The target is a DUF4279 domain-containing protein from Gammaproteobacteria, possibly a single domain of it.

Target sequence: MASPPLTTREYAYFKVFGEGSCEPVTSILNIKPSQCWSEGDLDSRRNKPRRSMFWALESGLDDREPIENHISKLLGALEAKSNELAKLKDKYKILIQCVGYFPASEHGLHLPASTLNTLAKLKLAIDYDFYFVSDYEHELD

Starting antibody Fv, numbered sequentially along each chain: VH: EVQLVESGGGLVQPGGSLRLSCAASGFTYTNPVYHWVRQAPGKGLEWVAATYTGRGSTTYADSVKGRFTISADTSKNTAYLQMNSLRAEDTAVYYCARSDYFPDYFFEYWGQGTLVTVSS VL: DIQMTQSPSSLSASVGDRVTITCRASQSIYKFLAWYQQKPGKAPKLLIYSASSLQSGVPSRFSGSRSGTDFTLTISSLQPEDFATYYCQQYNNGFTFGQGTKVEIK

The two are predicted to dock like this:
Amino acid sequence: MASPPLTTREYAYFKVFGEGSCEPVTSILNIKPSQCWSEGDLDSRRNKPRRSMFWALESGLDDREPIENHISKLLGALEAKSNELAKLKDKYKILIQCVGYFPASEHGLHLPASTLNTLAKLKLAIDYDFYFVSDYEHELD
Amino acid sequence: EVQLVESGGGLVQPGGSLRLSCAASGFTYTNPVYHWVRQAPGKGLEWVAATYTGRGSTTYADSVKGRFTISADTSKNTAYLQMNSLRAEDTAVYYCARSDYFPDYFFEYWGQGTLVTVSS
Amino acid sequence: DIQMTQSPSSLSASVGDRVTITCRASQSIYKFLAWYQQKPGKAPKLLIYSASSLQSGVPSRFSGSRSGTDFTLTISSLQPEDFATYYCQQYNNGFTFGQGTKVEIK
Repeated sequence: MASPPLTTREYAYFKVFGEGSCEPVTSILNIKPSQCWSEGDLDSRRNKPRRSMFWALESGLDDREPIENHISKLLGALEAKSNELAKLKDKYKILIQCVGYFPASEHGLHLPASTLNTLAKLKLAIDYDFYFVSDYEHELD
Repeated sequence: EVQLVESGGGLVQPGGSLRLSCAASGFTYTNPVYHWVRQAPGKGLEWVAATYTGRGSTTYADSVKGRFTISADTSKNTAYLQMNSLRAEDTAVYYCARSDYFPDYFFEYWGQGTLVTVSS
Repeated sequence: DIQMTQSPSSLSASVGDRVTITCRASQSIYKFLAWYQQKPGKAPKLLIYSASSLQSGVPSRFSGSRSGTDFTLTISSLQPEDFATYYCQQYNNGFTFGQGTKVEIK
């Protein structure tokens, strides 16, 4: 019998964050964001104003796809935007955010040389938050 | 202040088609995810389909793949469910649900539902 | 596919009782679980997201917790308006509801 299926959730998104309004980011990039808010907008879940602006573009891929594929998809959308990205860096922080939830105590990440070269040309940093199943095994009432 | 209103339900014969609409009003978010969730009489909730208007993709439950098509017209703030090749087991109240929560898309807002009856 | 198994299917309790409803996932879903309340003839209403985060406007007597693949909705002191059916729903991979738990007030 096959082992029970292992569940992974992993994804990436391009994010812009900092002070002020998120609307200039849409205008500069000419890209519709997946999510955005401006500094001071109401965070309805906390019922408090947002302390900073946020602008995010998802890859559009299923969260079962490897992070490498999410990154490649995002870079495809951003590769022609080198000048626009440079303008954003004058006012905002920008990066590719990676997030992973993994069923084992270890997980590898592969970035081919072409992906690394594109990140370097666009001067984009990657940030990651990885979580493993052991982080949740001992939460009790 | 925010509202989702479904329409387009009714009685249809097996093999027939219906198109459901979900009109959204009062929302300020630009890139919602719309879901359709159905509930057969006396039964539980079943997720049917989602359209991710920000990233431009759709997903479907296996039970409806190939027969149902979800779409949205963001200029009209309206989501649609085109239901083809209807079967008796598709009889249900169909709810529109919406998520403005990035990136986890659970069902924050719900309409009141529209009844679809598939019967001879 | 991720299956969600709720227990019990139904229960009866008195006003003021502590009520516990459980939901088990067939595989790891981490924190990606929501709880909904549905009253007869009405649409569901979100109570809890991310296993334990209380939705705005939901009374503090509702709480959620997780241990591994077991999730619990607790009503600390049952009120007459809490008569309803409760559903868990995973959103780790796809969207799957449990079969529901009907809570009746004695």

Every structure and binding outcome here is predicted, and none has been measured.

## Light-chain Q55L

How would binding shift if the antibody took on light-chain Q55L? It would probably strengthen. In CDR-L2, Gln55 makes no steady contact, whereas leucine packs against the target's Arg45, plausibly because a nonpolar side chain suits arginine's hydrocarbon stem. Light-chain Ser56 also gains a backbone hydrogen bond to Arg45 and contact with target Arg46, and heavy-chain Arg55 forms a salt bridge with target Asp63. This variant becomes the working design.

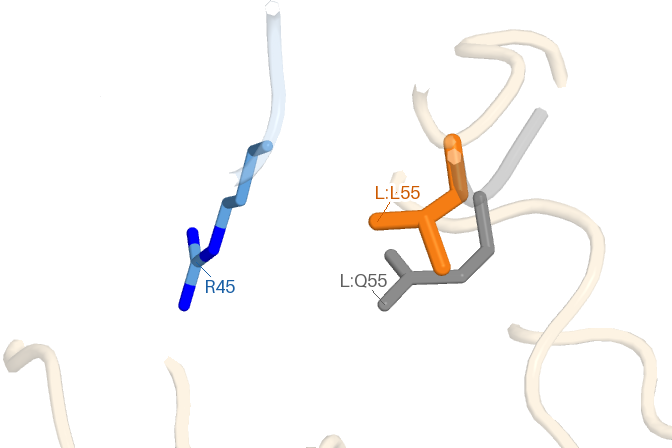
Light-chain Q55L beside target Arg45, with the old side chain gray, the new one orange and target residues blue. Here and below, any dashes link polar atoms that lie close in one sampled model; only those that persist from model to model count as bonds in the text.

## Light-chain S56D

What does light-chain S56D do to the interaction? It is predicted to loosen it. Aspartate keeps serine's backbone hydrogen bond to target Arg45 but rests against Asn47 instead of Arg46, and its charge finds no salt bridge. Light-chain Gln27 gains contact with target Thr7, while heavy-chain Phe102 loses target Phe54 and Ala56. That lost packing may account for the decline. Ser56 stays.

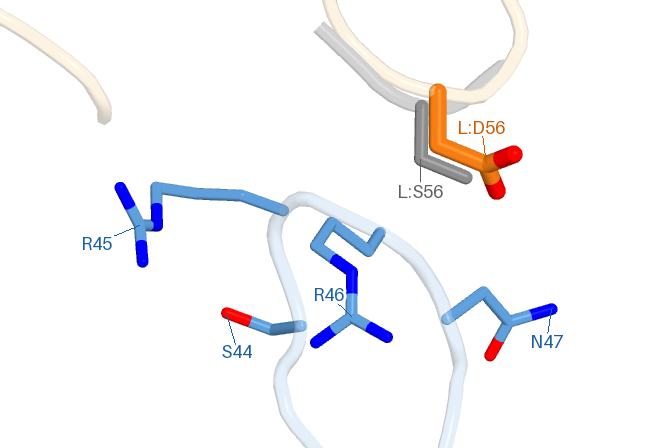
Light-chain S56D with target Ser44, Arg45, Arg46 and Asn47.

## Heavy-chain F102G

True or false: heavy-chain F102G makes the antibody a weaker binder? True, predicted binding is far weaker. In the working design, this CDR-H3 phenylalanine lies against the target's Tyr13, Gln35, Phe54, Ala56 and Glu58. Glycine leaves no side chain to cover that strand surface and may also make the loop floppier. The variant cannot be placed reliably on the target and is dropped.

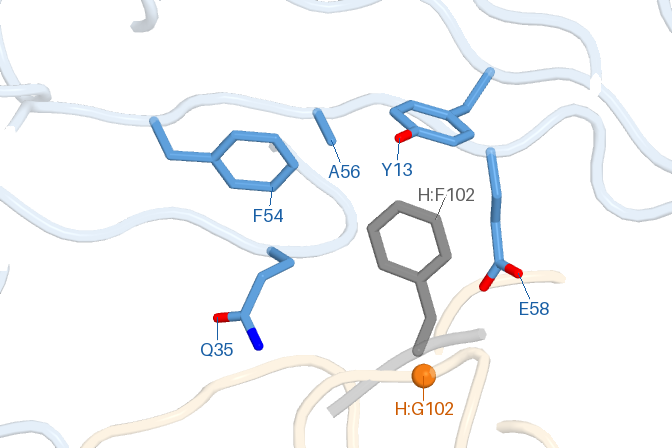
Heavy-chain F102G laid onto the earlier design's pose, with target Tyr13, Gln35, Phe54, Ala56 and Glu58.

## Heavy-chain F102L

How would binding change with heavy-chain F102L? It would likely weaken sharply, again with no dependable binding position. Leucine is hydrophobic but lacks the broad, flat ring that meets target Tyr13 and Phe54. Together with the glycine result, this suggests that the site needs phenylalanine's size and shape as well as its oily character. Phe102 stays.

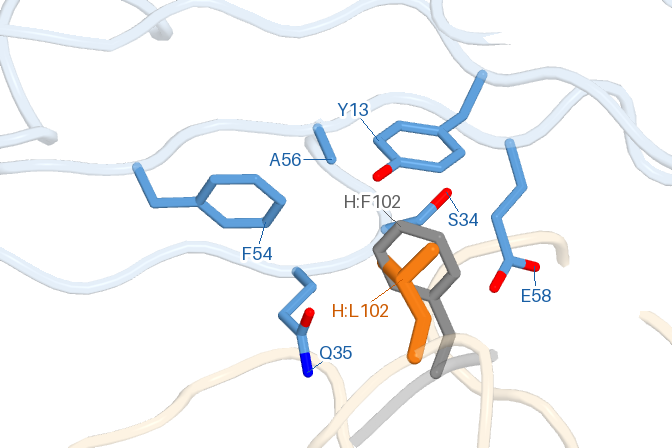
Heavy-chain F102L with target Tyr13, Ser34, Gln35, Phe54, Ala56 and Glu58.

## Heavy-chain T30D

What does heavy-chain T30D do to the interaction? Nothing notable; it is expected to hold. Threonine in CDR-H1 only grazes the target's Lys32, and so does aspartate. The opposite charges could attract, but they apparently meet too loosely to matter. The working design keeps Thr30.

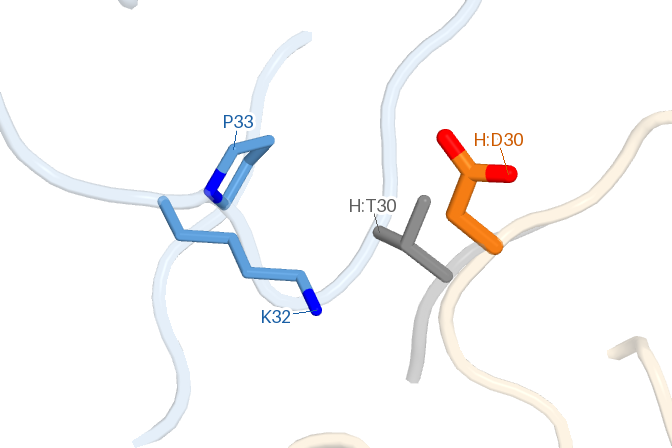
Heavy-chain T30D near target Lys32 and Pro33.

## Light-chain L55E

True or false: light-chain L55E weakens binding? True, and the predicted loss is large. Leucine packs on target Arg45, but with glutamate the antibody has no convincing placement, even though an acid might seem a natural partner for arginine. Since leucine outperforms both glutamine and glutamate, this position probably favors nonpolar packing. Leu55 remains.

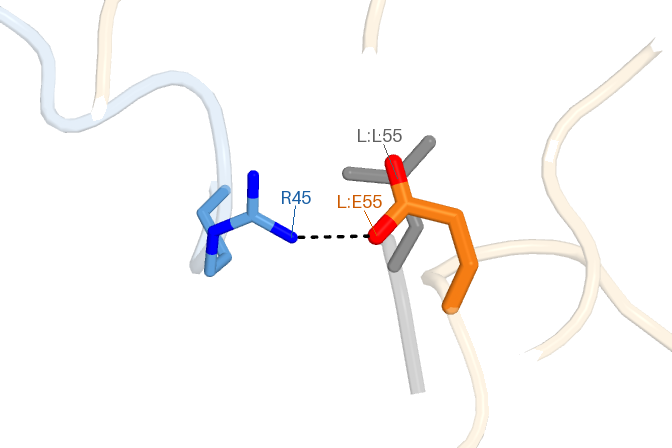
Light-chain L55E beside target Arg45.

## Light-chain F32L

How would binding respond to light-chain F32L? It would probably weaken. Phenylalanine in CDR-L1 touches both Arg9 and Tyr101 of the target, while leucine reaches only Tyr101. Light-chain Tyr30 also loses contact with target Val133. The smaller side chain seems unable to span the same surface, and it gives up a ring that can lie against arginine. The swap is not kept.

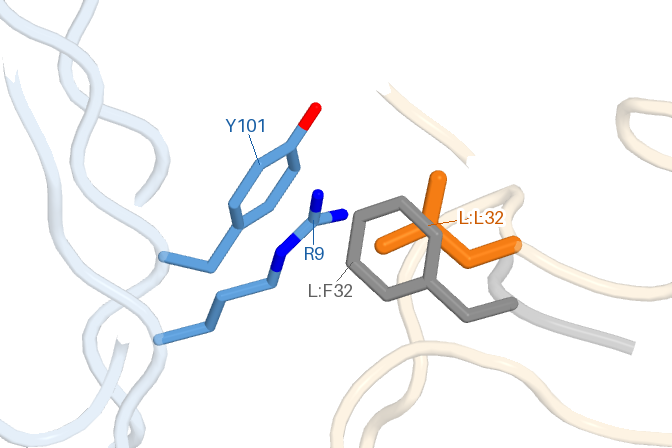
Light-chain F32L with target Arg9 and Tyr101.

## Light-chain F32Y

What does light-chain F32Y do to the interaction? It loosens it greatly in the prediction, leaving the antibody's position uncertain. Tyrosine retains the ring that meets target Arg9 and Tyr101 and adds only a hydroxyl. That group might be crowded or buried without a partner, though no reliable contacts are available to show it. Phe32 is retained.

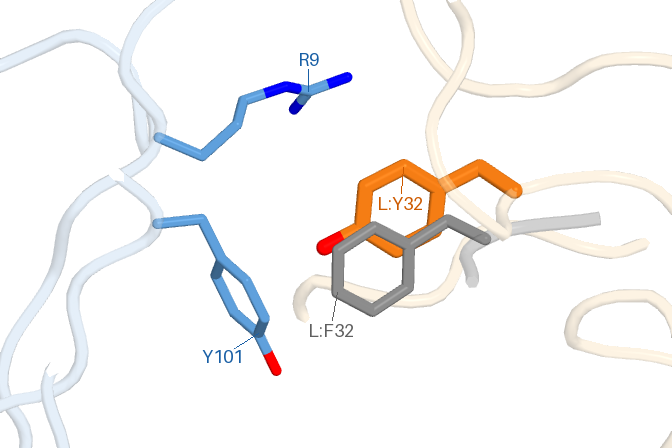
Light-chain F32Y with target Arg9 and Tyr101.

## Heavy-chain Y101E

True or false: heavy-chain Y101E makes the antibody a weaker binder? False, it is predicted to become a stronger one. Tyrosine in CDR-H3 rests against target Gln35 and Arg45. Glutamate still packs on Arg45 and adds salt bridges to both Arg45 and Arg50, which apparently outweigh the like charge of nearby target Asp43.

Elsewhere, heavy-chain Phe102 gains a backbone hydrogen bond to target Gln35, light-chain Gln27 packs on target Thr7, and light-chain Asn92 hydrogen-bonds to the Thr7 backbone. Y101E joins Q55L in the working design.

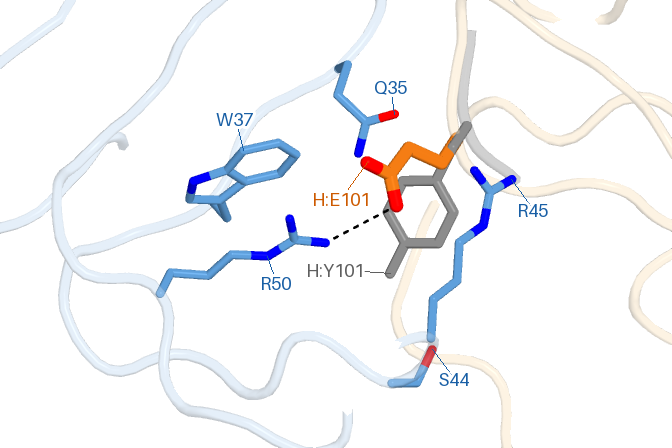
Heavy-chain Y101E with target Gln35, Trp37, Ser44, Arg45 and Arg50.

## Light-chain N92F

How would binding shift with light-chain N92F? It would probably strengthen. Asn92, in CDR-L3, hydrogen-bonds to the backbone of target Thr7 and, through its own backbone, to target Arg64. Phenylalanine trades these bonds for packing against target Thr8, Arg9 and Tyr101. Light-chain Tyr30 also gains contact with target Tyr131 and Phe132, including a hydrogen bond to the Tyr131 backbone.

The broader aromatic packing seems to outweigh several losses: heavy-chain Asn31 lets go of the target's Ser34 backbone, heavy-chain Arg55 of Asp63, and light-chain Ser28 of Thr7. N92F is carried into the working design.

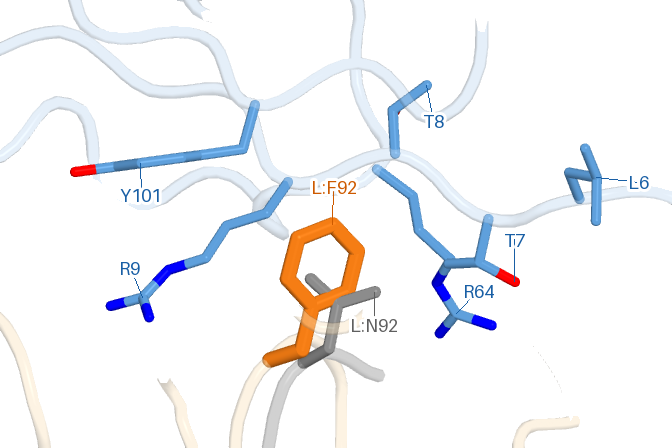
Light-chain N92F with target Leu6, Thr7, Thr8, Arg9, Arg64 and Tyr101.

## Light-chain S56R

What does light-chain S56R do to the interaction? Very little, according to the prediction. In the present working design, Ser56 only brushes target Arg45 and Asn47. Arginine settles against Asn47, but this contact brings no clear benefit. Aspartate also reached Asn47, so touching that residue appears to be of little value by itself. Ser56 stays.

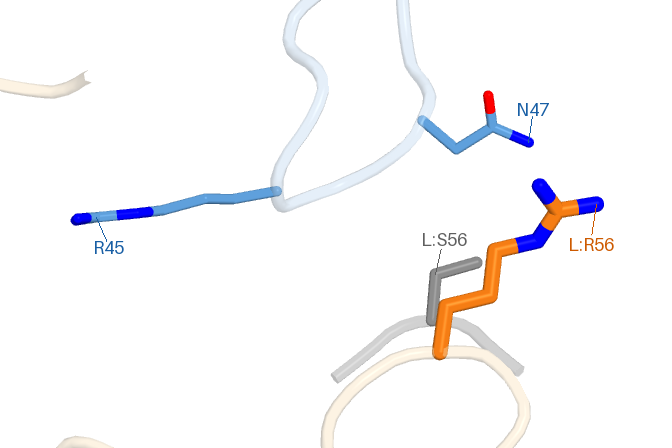
Light-chain S56R near target Arg45 and Asn47.

## Heavy-chain G54P

True or false: heavy-chain G54P weakens binding? True, it is expected to weaken it severely. Gly54 in CDR-H2 hardly meets target Ser34, so lost contact does not explain why the variant has no trustworthy placement. Glycine allows backbone angles that proline forbids, and the swap may distort the loop that presents heavy-chain Arg55 to target Glu58. Gly54 is kept.

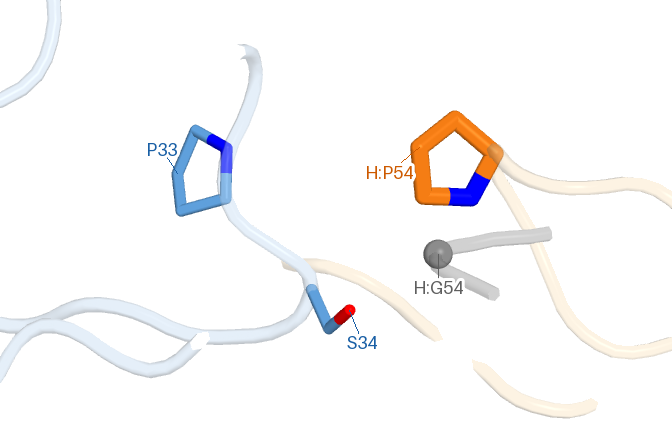
Heavy-chain G54P laid onto the earlier design's pose, with target Pro33 and Ser34.

## Heavy-chain T59I

How would binding change with heavy-chain T59I? It would probably not shift. Both threonine and isoleucine make only glancing contact with target Asp62 from this CDR-H2 position, so the extra hydrophobic surface seems to have little to pack against. The working design is unchanged.

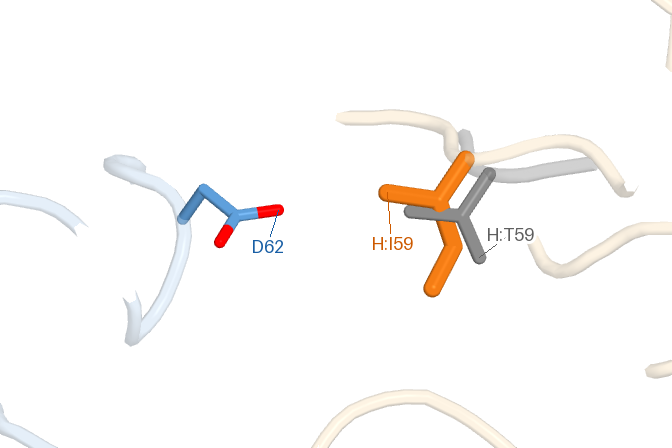
Heavy-chain T59I near target Asp62.

## Heavy-chain D104H

What does heavy-chain D104H do to the interaction? It is predicted to loosen it. Asp104 in CDR-H3 forms a salt bridge with target Arg9 and a backbone hydrogen bond to target Arg45. Histidine loses both and merely skims Arg45. Heavy-chain Arg55 regains its salt bridge with target Asp63 and light-chain Ser28 contacts target Val133, but these gains apparently cannot replace an acid placed against Arg9. Asp104 stays.

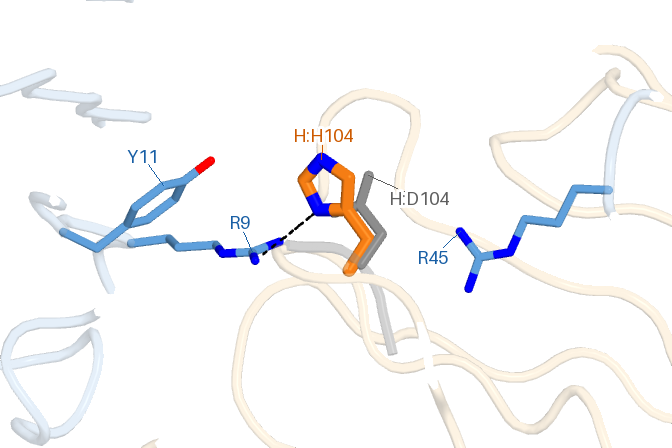
Heavy-chain D104H with target Arg9, Tyr11 and Arg45.

## What this target wants from a binder

The best design combines light-chain Q55L + N92F with heavy-chain Y101E. It is predicted to bind far better than the starting antibody, with a confidently modelled interface.

Final sequence: VH: EVQLVESGGGLVQPGGSLRLSCAASGFTYTNPVYHWVRQAPGKGLEWVAATYTGRGSTTYADSVKGRFTISADTSKNTAYLQMNSLRAEDTAVYYCARSDEFPDYFFEYWGQGTLVTVSS VL: DIQMTQSPSSLSASVGDRVTITCRASQSIYKFLAWYQQKPGKAPKLLIYSASSLLSGVPSRFSGSRSGTDFTLTISSLQPEDFATYYCQQYFNGFTFGQGTKVEIK

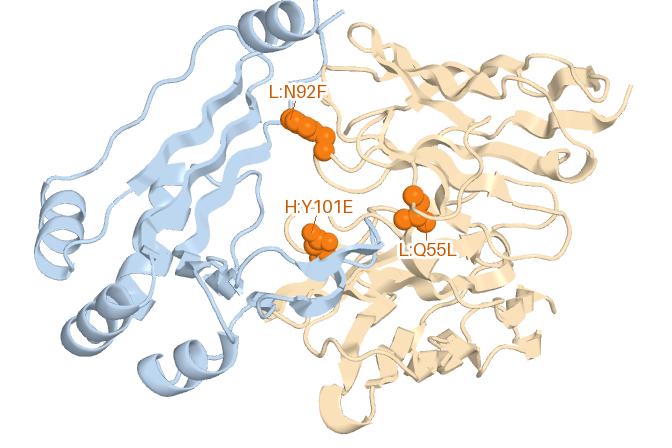
The whole final complex, with the target pale blue, the antibody pale orange and the side chains that differ from the start as orange spheres.

The predictions favor a CDR-H3 with an aromatic anchor flanked by acids. Heavy-chain Phe102 covers the target's strand surface around Tyr11, Tyr13, Gln35 and Phe54. Heavy-chain Glu101 pairs with target Arg45 and Arg50, Asp104 with Arg9, and Glu108 with Arg45. Heavy-chain Arg55 and Tyr105 engage target Glu58, though neither is tested by a swap.

On the light chain, the predictions favor aromatic rings around target Tyr101: Phe32, Phe92 and the untested Tyr30, which also reaches the target's stretch from Tyr131 to Tyr136. Leucine is the preferred residue among those tried at light-chain 55, although its direct contact with Arg45 is not evident in the final model.

The models argue against shrinking heavy-chain Phe102, replacing light-chain Phe32 with leucine or tyrosine, removing the charge of heavy-chain Asp104, or putting proline at heavy-chain 54. Acids at light-chain 55 and 56 are also disfavored despite the nearby target arginines, so a negative charge appears to help only where it is positioned to pair. The swaps tried at the fringe, heavy-chain 30 and 59, make little predicted difference.